Substitutions in a helical minibinder for a YprB ribonuclease H-like protein

A surface that mixes hydrophobic side chains with polar loops poses a chemical dilemma: a binder must exclude water from the former while compensating the latter for the hydrogen bonds that water supplied. The site considered here was such a surface, on the YprB ribonuclease H-like domain-containing protein of the Parcubacteria group. All structures and binding effects below were predicted by computation, and none is an experimental result.

Target sequence: MNKIVFDIETKNSFADVGRGDITKLDISLLVIYNYTTDSYQSFVEEEFKDLWPILEKADLLIGFNSDFFDIPILNKYYPGDLTKIKSVDLLKEIKKSYGKMLPLDLLAAGTLGINKSGHGLEALRWWREGQIDKIRAYCQQDVKITKDLYDFALTNGYLQYKVLNDVQKIPLDTASWEQKVDSGINLTMPW

Starting binder, 64 residues: MSKAEKFVRALSKLMNWSDEELEAFLKKAKKLSKESVYEEIYEAFSTYIDKYLAEMAWAEVEEE

Folding the sequences together gives this model.
Amino acid sequence: MNKIVFDIETKNSFADVGRGDITKLDISLLVIYNYTTDSYQSFVEEEFKDLWPILEKADLLIGFNSDFFDIPILNKYYPGDLTKIKSVDLLKEIKKSYGKMLPLDLLAAGTLGINKSGHGLEALRWWREGQIDKIRAYCQQDVKITKDLYDFALTNGYLQYKVLNDVQKIPLDTASWEQKVDSGINLTMPW
Amino acid sequence: MSKAEKFVRALSKLMNWSDEELEAFLKKAKKLSKESVYEEIYEAFSTYIDKYLAEMAWAEVEEE
């Protein structure tokens, strides 16, 4: 199964473009982790032509809030429909089970025992300053955390987070995550 | 109401926080300067939110 974990950073924010239209956000950098090659790759817009073949062969996309954020924004650049690729959005799964959204940082700390460095608004400043290597490192940190959370949930059937020294477990139904998509779905578009 | 307090209230709706969680985060927001800008407010809460939800919540603050 060709699984791809991914995350994006943007050049701009809703403060820059106004509310409510996520498609006005532009990608500064995208990072993937590819399970088939066990490797990370990053892509700026000029390199997206090299990204598309990878995504078109993917059986599963894995992300964090990706169904509502990353996929719609990335689809601005892609001539087909990325929503045809099976997707597991960990934040969506958490909300389905737990009834609220939880941030990646708390899940990383509670499940993996690690503290994230930096935050997403630094990536906006780094873009303005031309510090692409810093954006890449930050985005790759989030991809690695998302990958490790996915692997943990698939193996153990839960994620957990820490609040005020208490660890809370969030059971997740992972049974469908790596099930094949029905043969009626065409993921290979003519363009 | 301060921009930080408006931000927390918008987040509460998006994240479906309990009354206890909302009260705790409002207390944190009240410790921020009334003149705090978005970047400062985001940094104070970044551990508890993701960038997408922060952007949605901030858009609400600016709409009034």

The starting binder could not be placed on the target with confidence. Each mutant was built from the best design so far, the incumbent, and compared with it. Substitutions always refer to the binder.

1. M1E/L53V left predicted affinity essentially unchanged. It put an acid at the amino terminus and a shorter aliphatic side chain in helix 4. Neither design had a reliable binding mode from which to read contacts, and the starting sequence remained the incumbent.

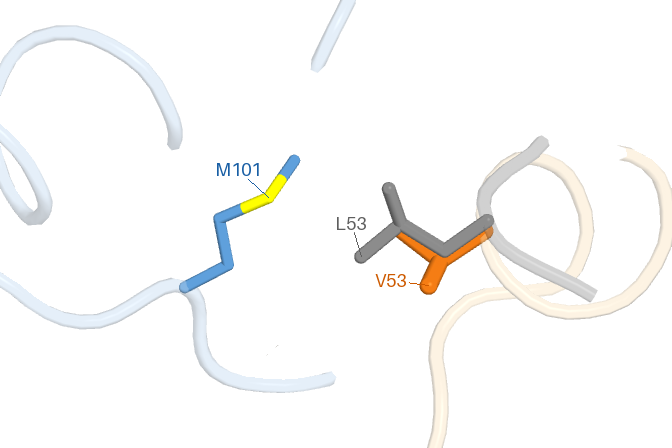
L53V is shown near target Met101, with the old side chain gray, the new one orange and target residues blue. Each close-up shows one of several predicted models, with close polar atoms joined by dashes; the text follows the consensus of the predictions, so the two can differ.

2. I49L/L53K gave a predicted loss and was discarded. It changed the branching of a residue in the loop before helix 4 and introduced a positive charge into that helix. The complex remained uncertain, so the loss had no structural explanation.

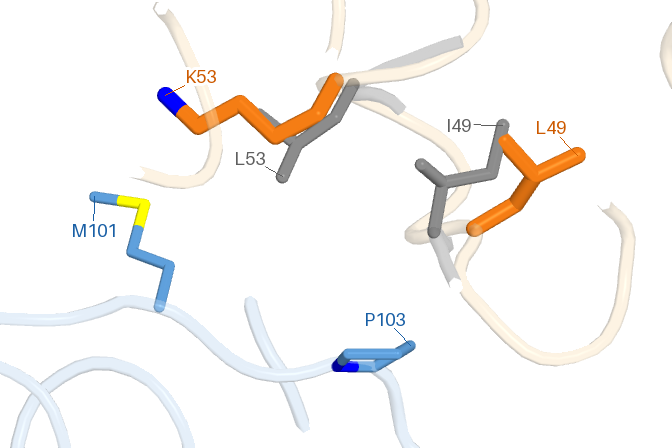
I49L and L53K are shown with target Met101 and Pro103.

3. E21A/Y38V/Y52F scored below the incumbent. A carboxylate was removed from helix 2, an aromatic ring from helix 3 and a hydroxyl from helix 4. With the binder still lacking a defined position, none could be singled out.

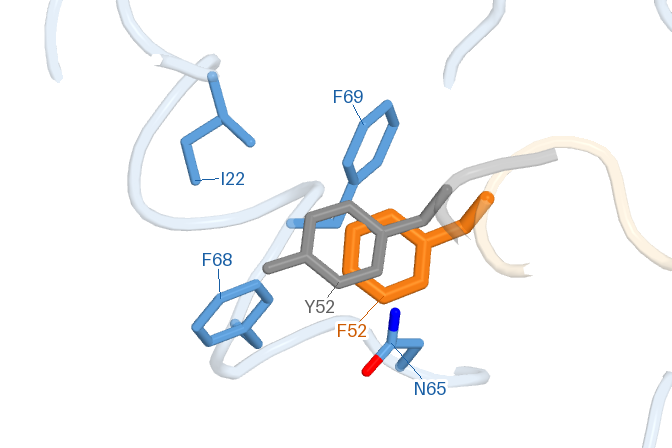
Y52F is shown among target Ile22, Asn65, Phe68 and Phe69.

4. With M56I/E63W, predicted affinity decreased. Both substitutions lay in helix 4, one adding β-branching and the other replacing an acid with an indole. No dependable interface emerged, and the starting sequence was retained.

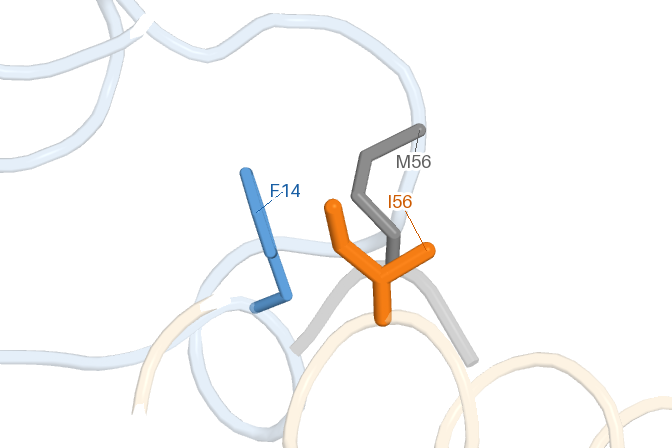
M56I is shown beside target Phe14.

5. I49A/K51W/A59F produced a predicted gain and became the incumbent. The binder now had a defined position. In helix 4, Trp51 lay against target Ser13, Gly120, Leu121 and Leu124, and Phe59 against target Arg19, while Ala49 in the preceding loop only grazed target Pro103. An indole can bury much more nonpolar surface than lysine, making Trp51 a plausible anchor, although the three substitutions were not separated.

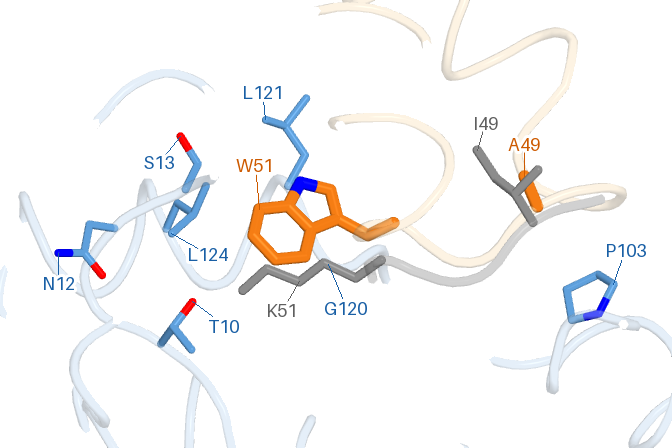
K51W and I49A are shown with target Ser13, Pro103, Gly120, Leu121 and Leu124.

6. T47M caused a large predicted loss and was rejected. In helix 3, Thr47 had made only glancing contact with target Pro103, Asp105 and Leu106; with methionine there, the binding mode became uncertain again. The longer side chain may have been hard to accommodate in this background, but the contacts did not establish why.

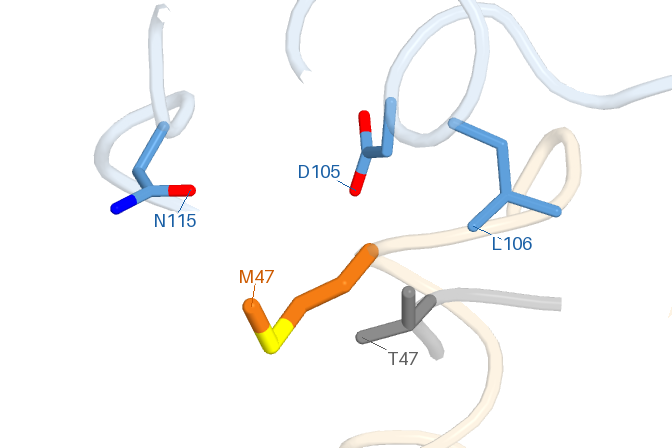
T47M, laid onto the earlier design's pose, is shown with target Asp105, Leu106 and Asn115.

7. D50P scored level with the incumbent and was not adopted. Asp50, in the loop before helix 4, had hydrogen-bonded to the backbone of target Leu104, whereas proline made no persistent contact. Binder Trp51 gained target Phe69, and binder Leu53 lost target Met101. The hydrogen bond was thus dispensable here, perhaps because proline stiffened the loop in compensation.

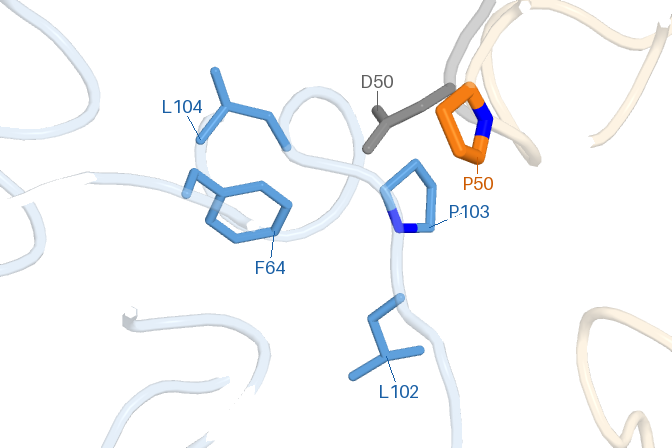
D50P is shown with target Phe64, Leu102, Pro103 and Leu104.

8. For D50L/E55L/E63M, predicted affinity decreased sharply, and the incumbent stood. Asp50 had bonded to the backbone of target Leu104, while in helix 4 Glu55 had hydrogen-bonded to target Ser13 and Glu63 had formed a salt bridge with target Arg19. Nonpolar side chains could replace none of these interactions, which may together explain why the mutant could not be placed reliably.

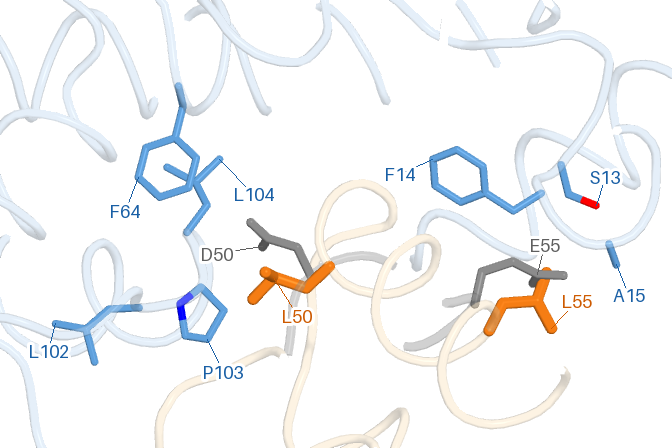
D50L and E55L, laid onto the earlier design's pose, are shown with target Ser13, Phe14, Pro103 and Leu104.

9. T47M/L53V gave a large predicted gain and replaced the incumbent. Met47 settled against target Asp105, which threonine had only brushed, while Val53 had a lighter contact with target Met101 than leucine had. Binder Trp51 also gained target Phe14 and Phe69. Since T47M alone had been strongly unfavorable, shortening residue 53 may have let the binder reseat itself and accommodate methionine. L53V was not tested alone in this background, so its own contribution remained unknown.

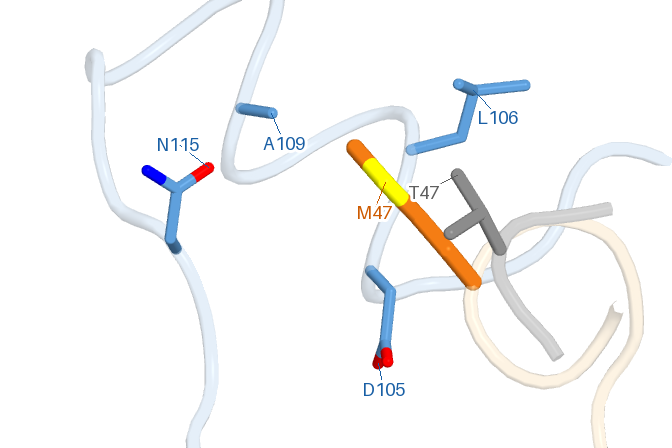
T47M is shown with target Asp105, Leu106, Ala109 and Asn115.

10. With M15G, predicted affinity increased, and the mutant was carried forward. Met15, in helix 1, had rested against target Met101 and Leu102. Glycine gave up that packing but kept the main-chain hydrogen bond to Met101. Elsewhere, binder Trp17 gained target Pro103, binder Tyr38 gained target Leu121, and binder Met47 gained target Leu106. Removing a side chain apparently allowed a closer fit across the wider interface.

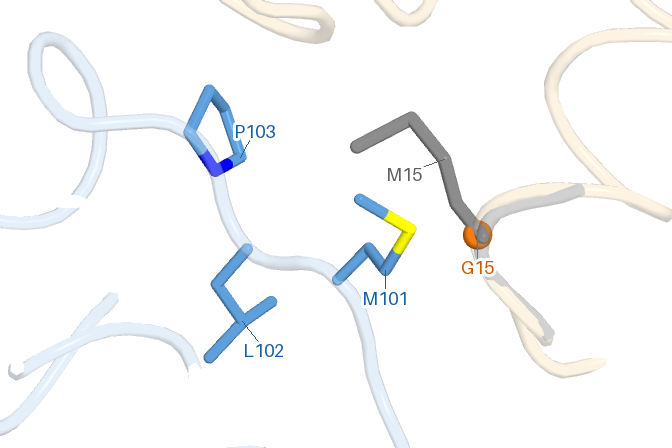
M15G is shown with target Met101, Leu102 and Pro103.

11. S33P/M47T/E55L scored far below the incumbent. Loop residue 33 had no lasting target contact in either form. Threonine at 47 merely skimmed target Asp105 and Leu106, and Leu55 still met target Phe14 but lacked the glutamate's hydrogen bond to its backbone. Binder Trp51 also lost target Phe14, and binder Met56 lost target Arg19. The changes at 47 and 55 were the likelier causes, though an effect of proline on the fold could not be excluded.

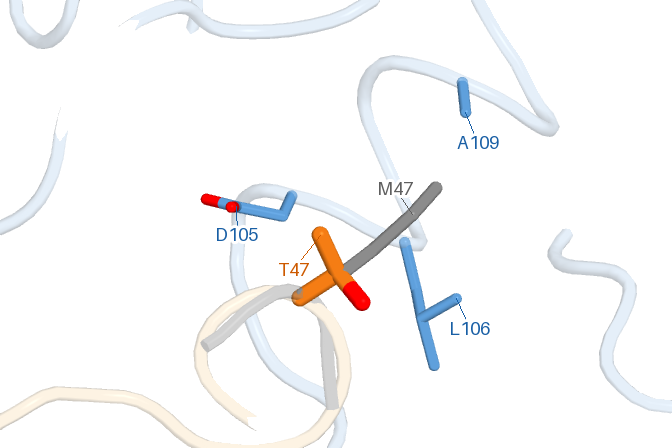
M47T is shown with target Asp105, Leu106 and Ala109.

12. E43S/M47L, both in helix 3, brought a predicted loss and was set aside. Leucine preserved the methionine's contacts with target Asp105 and Leu106, but Ser43 scarcely reached target His119, to which glutamate had hydrogen-bonded. The missing bond was the more visible explanation, although branched leucine may also have fitted less well than flexible methionine.

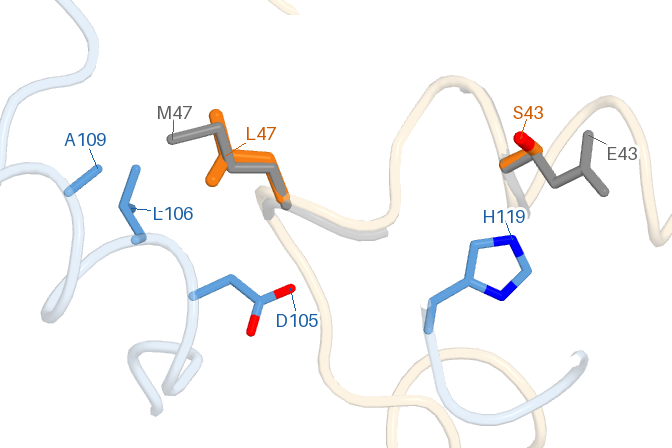
E43S and M47L are shown with target Asp105, Leu106, Ala109 and His119.

13. E20R/S46E/E55R lowered predicted affinity greatly and was not kept. In helix 2, Arg20 firmed up a marginal contact with target Leu164 and formed a salt bridge with target Asp166. In helix 3, Glu46 lay against target His119, as serine had. Arg55 contacted target Phe14 and Ala15 but lost the hydrogen bond to the Phe14 backbone. Binder Trp17, Glu21 and Phe25 lost target Pro103, Leu164 and Val163, respectively, suggesting that the new ion pair could not offset a poorer overall fit.

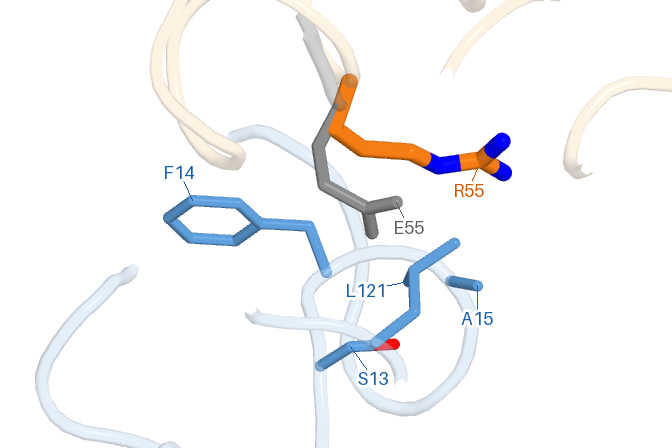
E55R is shown with target Ser13, Phe14, Ala15 and Leu121.

14. E21N/E43H led to a large predicted loss, leaving the incumbent in place. Glu21, in helix 2, had formed a salt bridge with target Lys100, hydrogen-bonded to target Tyr161 and lain along target Val163 and Leu164. Glu43 had bonded to target His119. The mutant had no trustworthy binding mode, plausibly because neither replacement reproduced the reach and negative charge of glutamate.

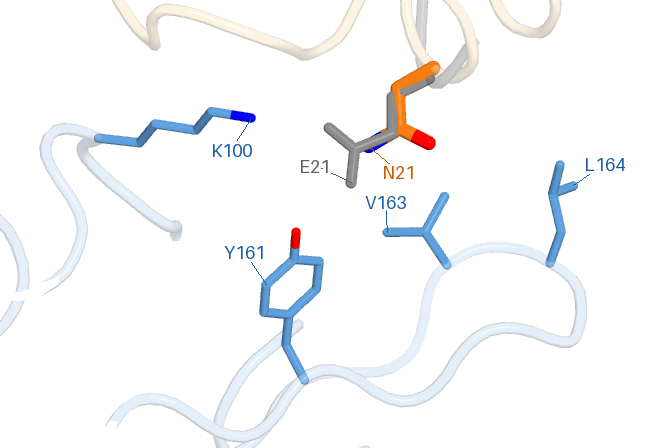
E21N is shown with target Lys100, Tyr161, Val163 and Leu164.

15. N16Y/D50I ranked far below the incumbent and was dropped. Both original loop residues had hydrogen-bonded to the target backbone, Asn16 at Gly99 and Asp50 at Leu104, with Asp50 also touching target Pro103. The mutant could not be positioned with confidence. Bulkier side chains may have crowded these close approaches; loss of the Asp50 bond alone was a weak explanation, given the earlier tolerance of proline.

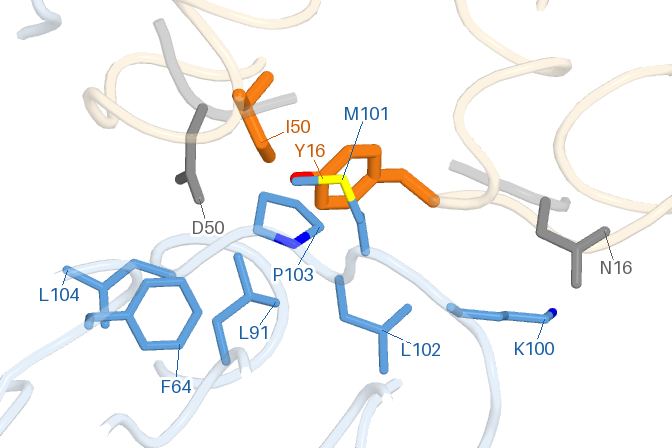
N16Y and D50I, laid onto the earlier design's pose, are shown with target Lys100, Met101, Pro103 and Leu104.

16. With E20L/E21Q, predicted affinity decreased steeply, and the mutant was rejected. Leu20 improved contact with target Leu164, but Gln21 retained only target Val163, losing Lys100, Tyr161 and Leu164. Binder Gly15 and Val53 also lost their interactions with target Met101, and binder Asp50 its bond to target Leu104. Because glutamine is close to glutamate in size, the result pointed to the charge at 21, although Leu20 may have contributed.

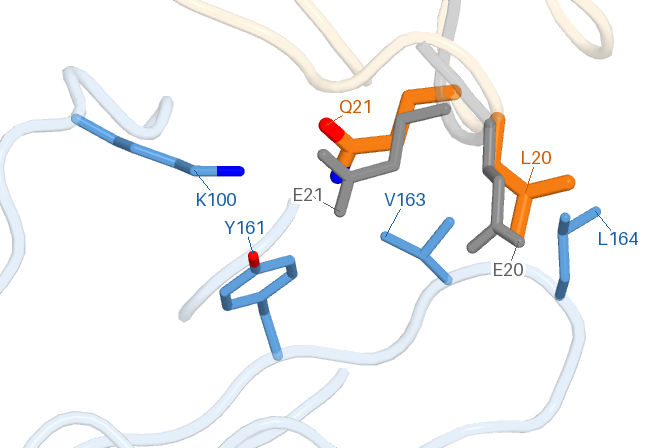
E20L and E21Q are shown with target Lys100, Tyr161, Val163 and Leu164.

17. M47T/D50T incurred a large predicted loss, and the incumbent was kept. The substitutions replaced the methionine lying on target Asp105 and Leu106 and the aspartate bonded to target Leu104, and the binding mode became unresolved. Since mutant 11 had stayed in position with Thr47, threonine at 50 probably added to the damage.

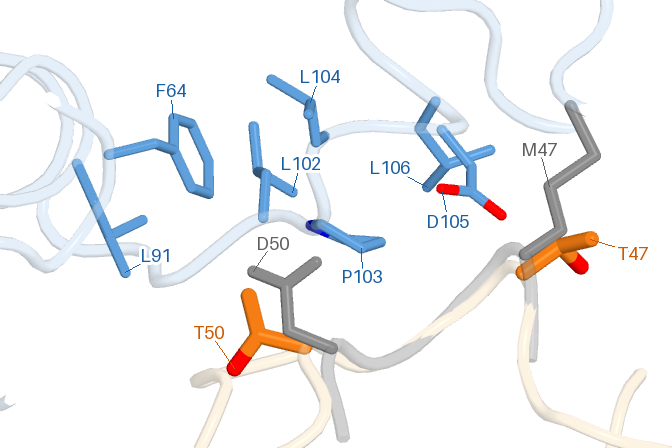
M47T and D50T, laid out in close-up, are shown with target Leu102, Pro103, Leu104, Asp105 and Leu106.

18. M47T/F59A scored far below the incumbent and was discarded. Thr47 again made only slight contact with target Pro103, Asp105 and Leu106. Ala59 kept target Arg19 but no longer reached target Phe14, which binder Trp51 also lost while gaining target Leu121. Both reversions reduced the nonpolar surface available for burial, a reasonable explanation for their joint cost.

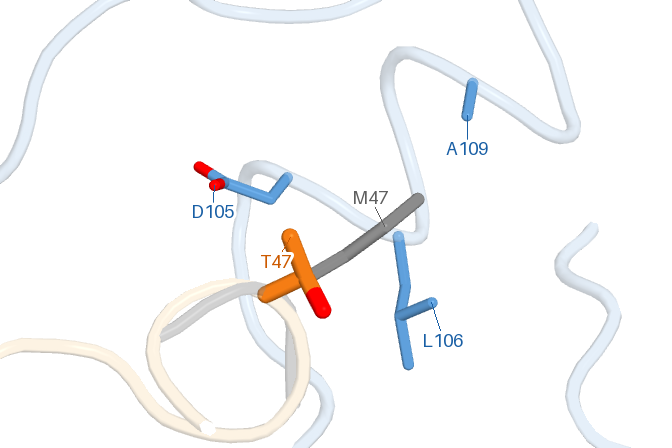
M47T is shown beside target Asp105, Leu106 and Ala109.

The best design overall was mutant 10, which carried M15G/T47M/I49A/K51W/L53V/A59F. It scored far above the starting binder and had a confidently predicted interface.

Final binder: MSKAEKFVRALSKLGNWSDEELEAFLKKAKKLSKESVYEEIYEAFSMYADWYVAEMAWFEVEEE

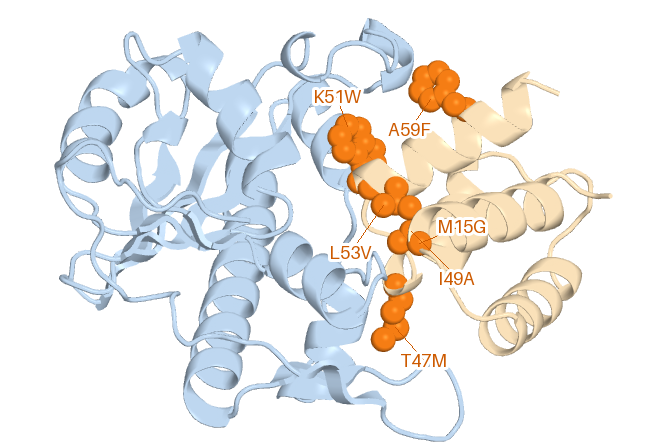
The final complex is shown with the target pale blue, the binder pale orange and the side chains that differ from the start as orange spheres.

The predictions favored a binder whose helix 4 covered the target's nonpolar surface around Phe14. Trp51 lay against target Phe14, Leu25, Phe69 and Leu124, supported by Tyr52, Met56 and Phe59. Binder Trp17 contacted the patch formed by target Leu102, Pro103, Leu106, Tyr161 and Val163, and binder Tyr38 and Tyr42 covered target Leu121, although these roles were not tested individually. Near target Met101, less bulk was preferred: glycine at binder position 15, and valine at 53 in combination with methionine at 47, which reached target Asp105 and Leu106.

Around this packing, the predictions favored keeping polar partners on the binder: Glu21 for target Lys100 and Tyr161, Glu43 for His119, Glu63 for Arg19, and Asn16, Asp50 and Glu55 for the backbone at Gly99, Leu104 and Phe14. Most of that evidence came from combined substitutions, and proline was tolerated at 50 in an earlier background. They disfavored mutants that exchanged these polar groups for bulky hydrophobic ones, neutralized Glu21, reversed the charge at 55, returned 47 to threonine once Val53 was present, or introduced Met47 while Leu53 remained.